An exposed protein surface that mixes greasy patches with charged side chains and open loops poses a double problem. A binder must cover the nonpolar parts while finding partners for the polar groups it takes away from water. The surface here belonged to a molybdopterin dinucleotide-binding domain-containing protein from Candidatus Thorarchaeota, and the binder was an 88-residue miniprotein that met it with two helices and a trailing loop. Every structure and binding verdict below came from computation, not experiment.

The target sequence, possibly one domain of the protein: MALGDFLFPHVELKLVIAHSFEADVESARNILSNEFLTSAARVRLNKVDLQRLGLKDGGHASIKSKAGHIVLAAYSDEKVTEGLAVIPYGPWALALVSIPVDDSPPQFHGVSLTVTRTEDEVTPLESLLESS

The starting binder: QQDSSKRRRKLLRKRYKEFFERFLKQFLKFAIKRAEKKGGNKEKIEKAKRKYKRFIKIERRFFKWFPKNGYFPDEDDETYTLDPEANQ

Folding the sequences together gives this model.
Amino acid sequence: MALGDFLFPHVELKLVIAHSFEADVESARNILSNEFLTSAARVRLNKVDLQRLGLKDGGHASIKSKAGHIVLAAYSDEKVTEGLAVIPYGPWALALVSIPVDDSPPQFHGVSLTVTRTEDEVTPLESLLESS
Amino acid sequence: QQDSSKRRRKLLRKRYKEFFERFLKQFLKFAIKRAEKKGGNKEKIEKAKRKYKRFIKIERRFFKWFPKNGYFPDEDDETYTLDPEANQ
């Protein structure tokens, strides 16, 4: 971790990938649209976890796993249990998933995440392609 | 009972496959076109293709182990649980 990351609270969360009808519809229309970005590049958190990050709804969260690092817009959701980060199925969520070296199944749920607040912009779709 | 569960899993599998394939086609087309517009050489185009291959590899592994690797809850479902171990 960079030293700057220690200036803001860290929250350890577990990944849940959820299917979003809105994201599916927008992906079929135009993946470059703001509508697809808004529907798929978001994370839903328990209110307590959002408050621990010092964020209001729509604030940006830096999310790291062993496999990747993305920035998403974060929102509170009363249905989300404390300790979870719920992200729509899509290219942002899949960027956090590790591919095992052997032929074993990847872990899609329960991936350990380190989450912090950030001023950085939500990761654009094209960055998932170009930044490796 | 069993048949309806099996039918729902089959429909979910098809839904996920259609979404993933549709997205990957658009994603690759966009990436190649952008690399070409930026005066892209073969190296930049091949880098874009490598990212596409990663998503294909994830898709292949997901479907190889479906439904044993779990499935994604619907975020509109009122029985929607957020237990990360439900997939274990």

Each trial altered the baseline, meaning the best design so far, and substitutions were carried forward only if they improved on it.

The first trial combined K57V and W65L in the binder's second helix. K57 had rested against target I99, while W65 lay over target S104 and P105 and hydrogen-bonded to the backbone of D103. Predicted binding was worse than that of the baseline. No reliable pose emerged. Leucine cannot supply tryptophan's hydrogen bond or broad face, which may have mattered, but the valine could also have been responsible.

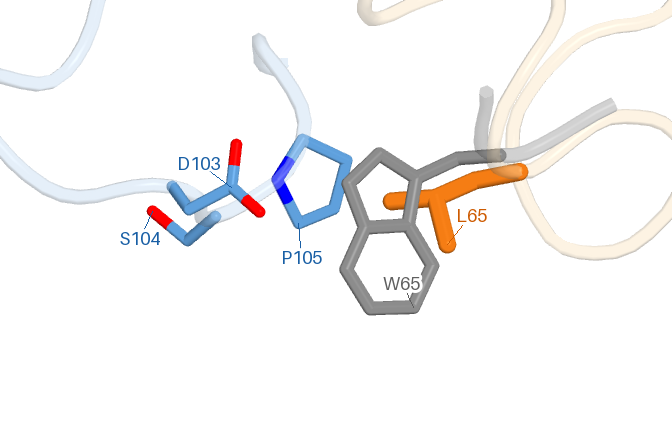
W65L beside target D103, S104 and P105, with the old side chain gray, the new one orange and target residues blue. These views use one predicted model apiece and draw its polar contacts as dashes; only those that persist from model to model count as bonds in the text.

The second trial paired F27I with E75Q. In the first helix, F27 had touched target I31, L125 and L129, while in the loop E75 bound target H19 and S20 and formed salt bridges with R42 and R44. With both substitutions, the complex was expected to be less stable. Its arrangement was too uncertain to read contacts from. Glutamine removes the charge that complemented two arginines, and isoleucine branches close to the helix backbone, so either could have cost something.

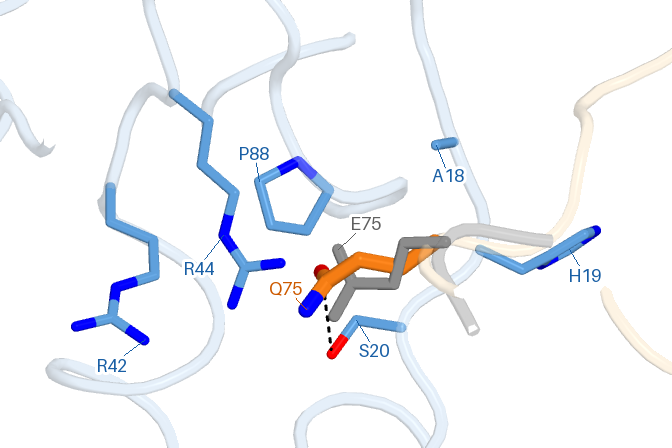
E75Q near target H19, S20, R42 and R44.

Next came R13L, at a first-helix position with no lasting target contact. The computed verdict for binding was impairment. The variant could not be placed with confidence, and the contacts offered no explanation.

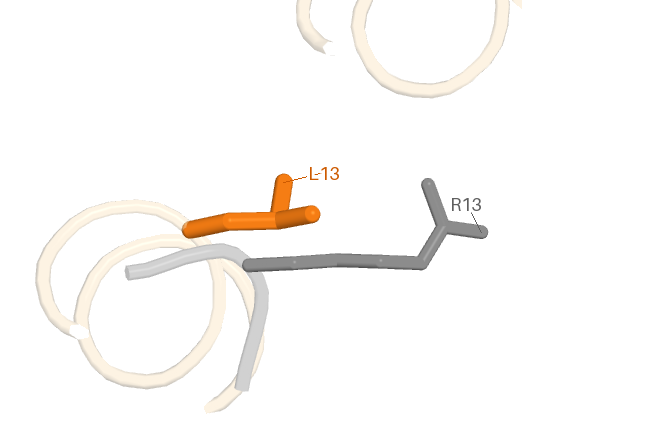
R13L, with no target residue close enough to be drawn.

The fourth trial introduced F23I and A48I, one in each helix. F23 had lain against target I31, F36 and P91, whereas A48 made no consistent contact. Binding was predicted to be better than that of the baseline, and both were kept. I23 still met target F36 and P91 and now touched S27, while I48 reached L129. Binder F55 also gained contact with target L129, although R15 and Y16 slipped off target H19. Fuller burial of that leucine was a plausible benefit, but neither substitution was tested alone.

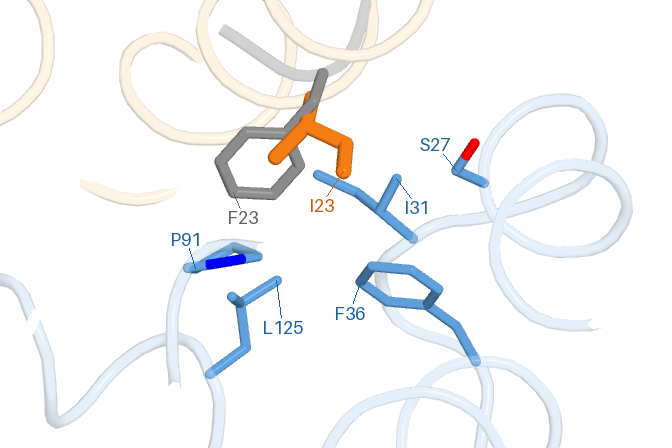
F23I among target S27, I31, F36, P91 and L125.

Y16A then shortened a first-helix tyrosine that, in the new baseline, had no steady partner on the target. The modelled complex became less stable. A16 touched target Y89 and binder F19 gained contacts, but binder F27, W65 and F72 lost theirs with target L128, S104 and A18, respectively. Such scattered changes suggested that the tyrosine helped set the binder's shape or seating.

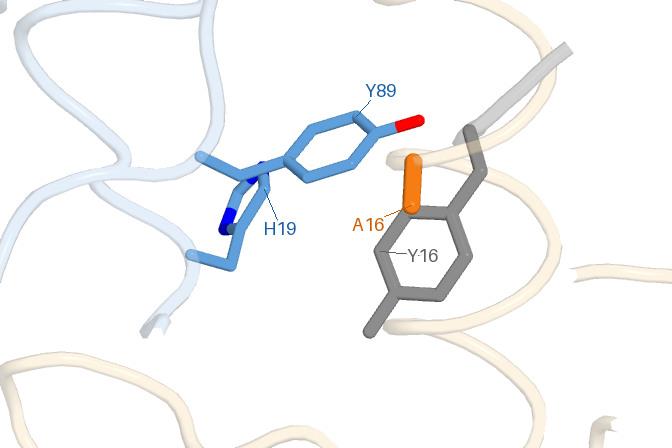
Y16A near target H19 and Y89.

The sixth trial brought together R15L and K47H. R15, in the first helix, no longer held a steady contact, and K47, in the second, only grazed target S132. The prediction was a severe impairment of binding. No trustworthy pose was found. Both substitutions removed positive charge facing a target with several acidic residues, but such sparse contacts could not account for the size of the loss.

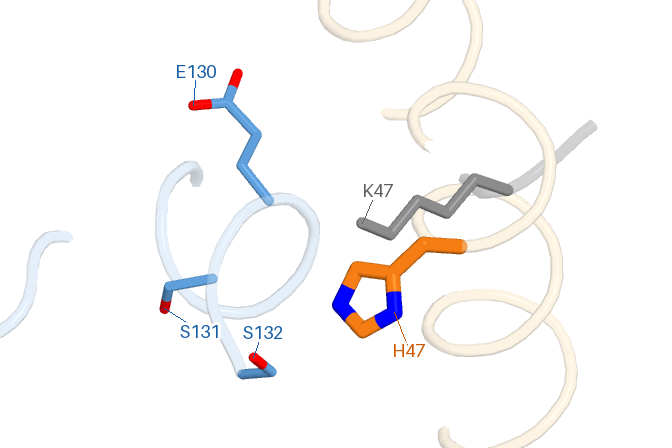
K47H near target E130, S131 and S132.

Y80F removed the hydroxyl from a binder loop residue that leaned on target K79. Predicted binding was on par with that of the baseline, so the tyrosine stayed. F80 settled against target V16, A18 and V86, and its backbone hydrogen-bonded with K79 and T81. The loop apparently had another way to lie, and a richer set of contacts brought no clear advantage.

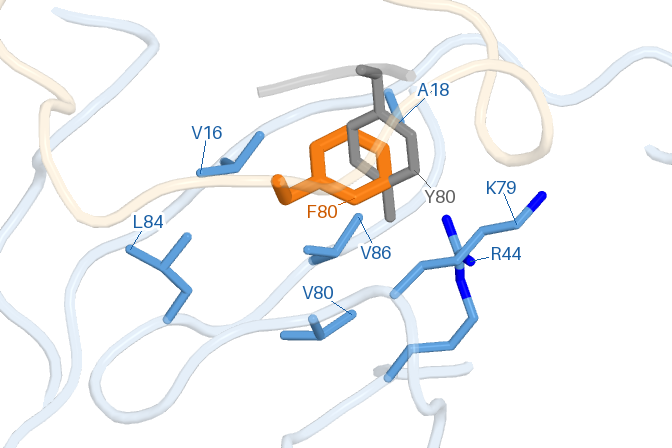
Y80F, with the old binder laid onto the new pose, near target V16, A18, K79 and V86.

The eighth trial combined Q26Y in the first helix with K64M in the second. Q26 had touched target I31, and K64 formed a salt bridge with target D103. With this pair, the complex was expected to be much less stable. Its geometry could not be established. Methionine cannot pair with aspartate's charge, and tyrosine may have been too bulky, but the two effects were inseparable.

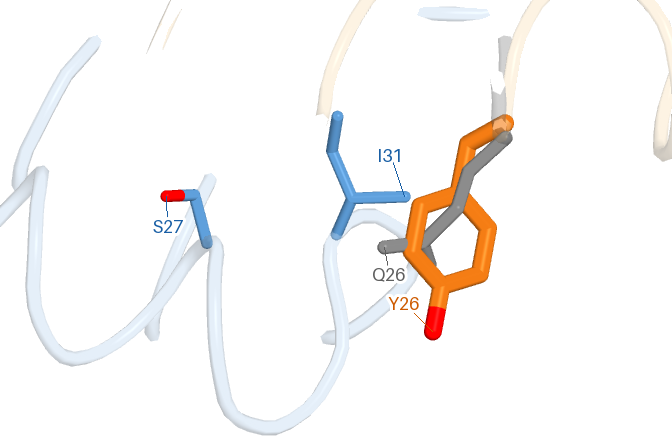
Q26Y beside target S27 and I31.

R22F and F62Q followed. In the first helix, R22 had formed a salt bridge with target D24, hydrogen-bonded to S27 and touched A28. In the second, F62 rested on target F108. The computed verdict was a large impairment, with no dependable pose. The pair put a nonpolar ring among polar partners and a polar amide against an aromatic one, and either mismatch might have been enough.

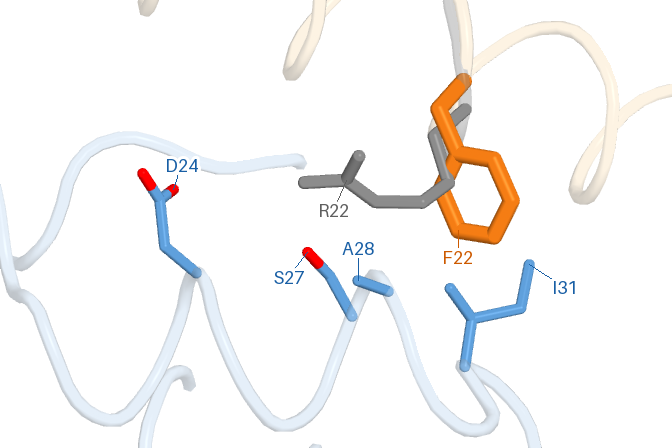
R22F near target D24, S27, A28 and I31.

The tenth trial restored a starting residue with I23F and added R54L in the second helix. I23 had contacted target S27, F36 and P91. R54 hydrogen-bonded to the backbone of target L94 and V97 and lay along I99. Predicted binding was far worse than that of the baseline, and the binder found no convincing placement. Phenylalanine had been compatible with the starting complex, so suspicion fell more on leucine, whose side chain cannot donate hydrogen bonds.

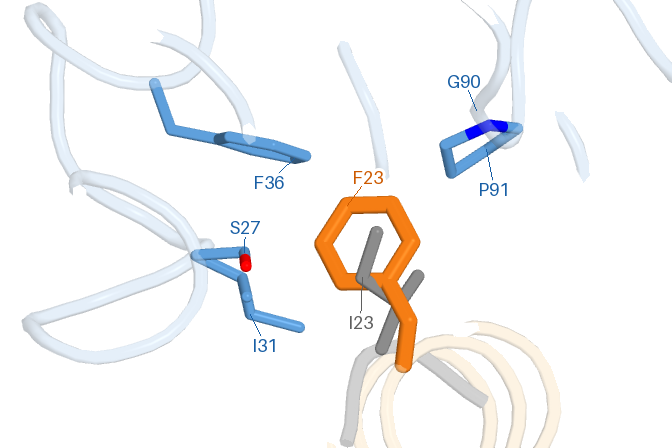
I23F, laid onto the earlier design's pose, near target S27, I31, F36 and P91.

The eleventh trial paired F55Y with E75R. F55, in the second helix, had covered target P91, L94 and L129. E75 formed a salt bridge with target R44, touched S20 and made backbone hydrogen bonds with H19 and K79. The modelled complex was less stable with these substitutions. Y55 kept its packing and added a hydrogen bond to the backbone of target P91. R75 held the bond with target H19 and paired with E22, but left S20 and R44. As with E75Q, losing the negative charge beside target arginines was a likely cost, though neither trial isolated it.

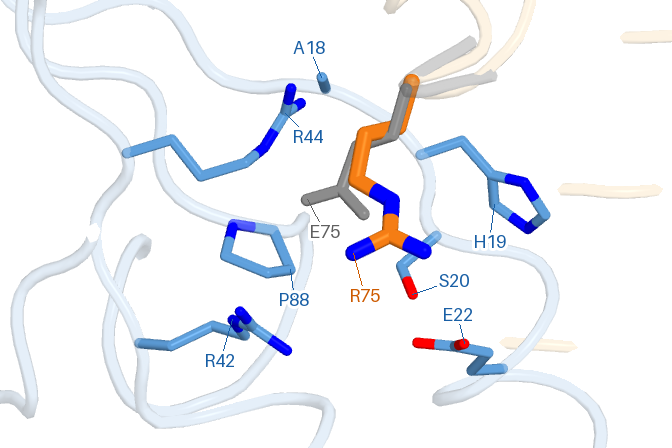
E75R near target H19, S20, E22, R42 and R44.

R54F next replaced, on its own, the arginine that bonded to the backbone of target L94 and V97 and lay against I99. The predicted result was a severe impairment. No pose could be trusted. Together with R54L, this suggested that hydrophobic bulk could not replace a long, flexible side chain able to donate hydrogen bonds to backbone carbonyls.

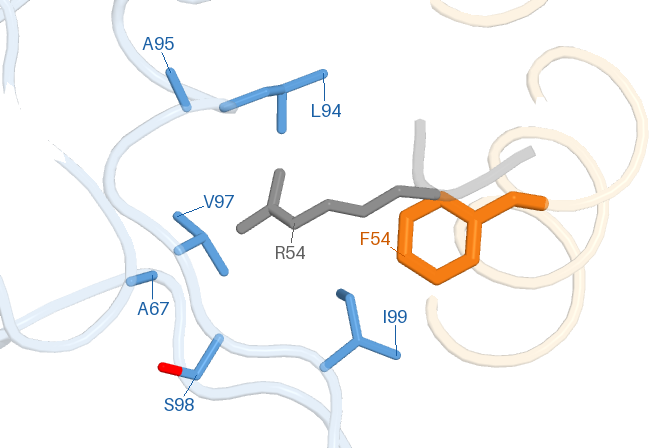
R54F near target L94, V97, S98 and I99.

P73W changed a binder loop proline that sat against target V16 and A18 and shared a backbone hydrogen bond with H19. Computed binding was far worse than that of the baseline, and the pose was unresolved. Proline restricts the backbone and takes little room, so it probably held the loop close to the target in a way that tryptophan could not.

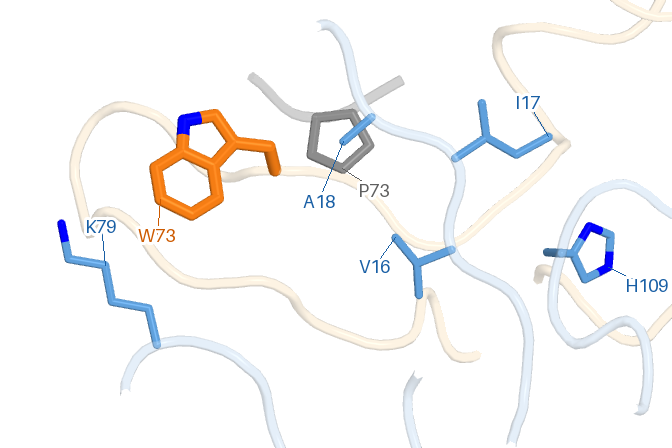
P73W near target V16, I17, A18 and H109.

The fourteenth trial made F27L and A31L, one turn apart in the first helix. F27 had contacted target P91, L125, L128 and L129, while A31 touched only L129. With both leucines, the complex was predicted to be much more stable, and this design became the baseline. L27 lay against target L125, E126 and L129, and binder L31 reached E126, L129 and E130. Binder F20 also gained target G90 and P91. Redistributing bulk may have let the helix fit more evenly along the target's terminal helix, with the credit belonging to the pair.

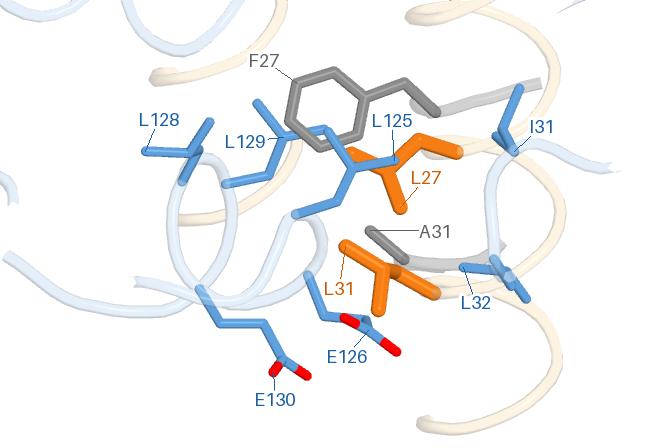
F27L and A31L beside target L125, E126, L128, L129 and E130.

L27M then altered the new leucine, which touched target L125, E126 and L129. The computed verdict was impairment. M27 retained all three partners and added target I31, so lost contact at this position was not the explanation. Leucine's compact, less flexible shape may simply have fitted better, in keeping with the mixed results for other hydrophobic residues here.

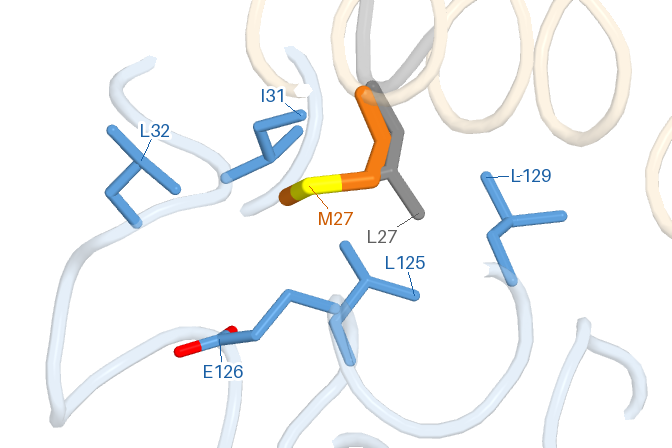
L27M near target I31, L125, E126 and L129.

The sixteenth trial combined F20Q and W65Y. F20 had spread over target Y89, G90, P91 and L94, while W65 now touched only P105. Predicted binding was worse than that of the baseline. Q20 made no persistent contact, whereas Y65 kept target P105 and hydrogen-bonded to the backbone of D103. Uncovering the hydrophobic patch beneath F20 seemed the likelier cause, although both trials that replaced W65 had fared worse.

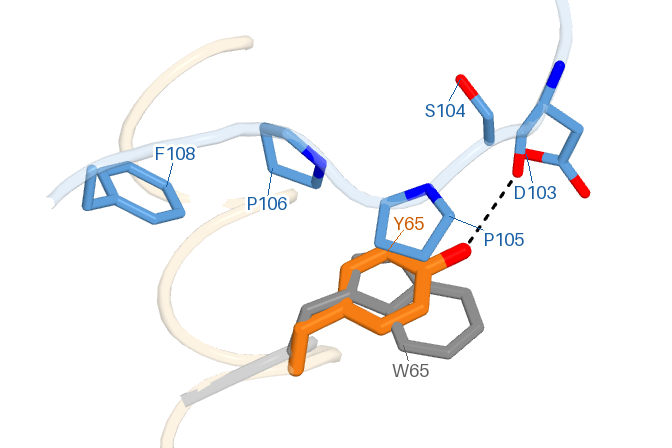
W65Y near target D103, S104, P105 and P106.

E78W placed a large ring at a binder loop position that only brushed target K79. The complex was expected to be about as stable as before, and the substitution was not kept. W78 rested against target K79 but found no other partner. Covering a flexible, probably exposed lysine apparently offered little.

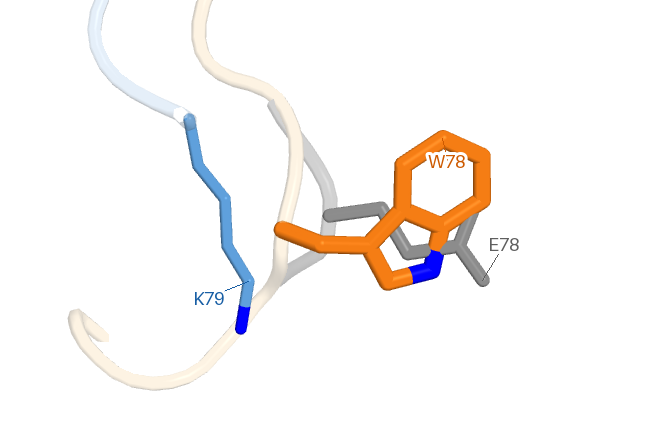
E78W beside target K79.

F62W enlarged the second-helix ring that lay against target F108. The predicted verdict was improvement, and the substitution was kept. W62 retained target F108 and extended to P106, while binder L24 and Y52 gained contact with target L129. The broader ring probably covered this nonpolar part of the target loop more fully, which would also fit the poor result of the pair containing F62Q.

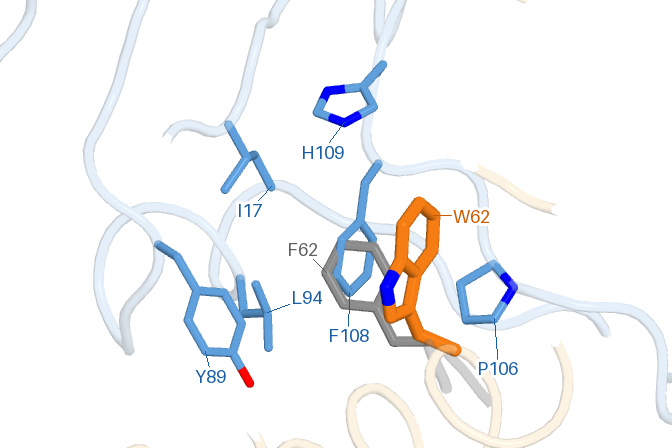
F62W near target L94, P106, F108 and H109.

That design was the best overall. It carried F23I, F27L, A31L, A48I and F62W, had a confidently modelled interface, and was predicted to bind far better than the starting binder.

Its sequence: QQDSSKRRRKLLRKRYKEFFERILKQLLKFLIKRAEKKGGNKEKIEKIKRKYKRFIKIERRWFKWFPKNGYFPDEDDETYTLDPEANQ

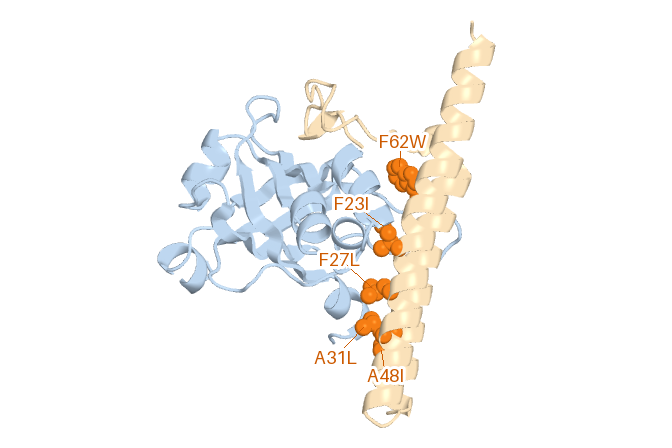
The whole final complex, with the target pale blue, the binder pale orange and side chains that differ from the start shown as orange spheres.

For this target, the predictions favored well-fitted hydrophobic contact in three areas. Around target L125 and L129, they favored leucines at binder positions 27 and 31 and isoleucine at 48, alongside F55. Over target F36, Y89 and P91, the preferred design used isoleucine at 23 and phenylalanine at 20. Against target P106 and F108, tryptophan was favored at 62. Only the choices at 62 and 27 were supported by single substitutions, and the others rested on pairs.

Around those patches, the predictions favored keeping R54 as a donor to the target backbone and P73 as a compact loop residue beside target A18. With less certainty, they favored E75 facing target R42 and R44, R22 near D24 and S27, K64 near D103, and W65 over P105. They argued against swapping these polar partners for hydrophobic ones, reversing the charge at 75, or assuming that residues without steady contacts, such as R13 and Y16, were free to change. Extra contacts at binder loop positions 78 and 80 brought no clear predicted gain.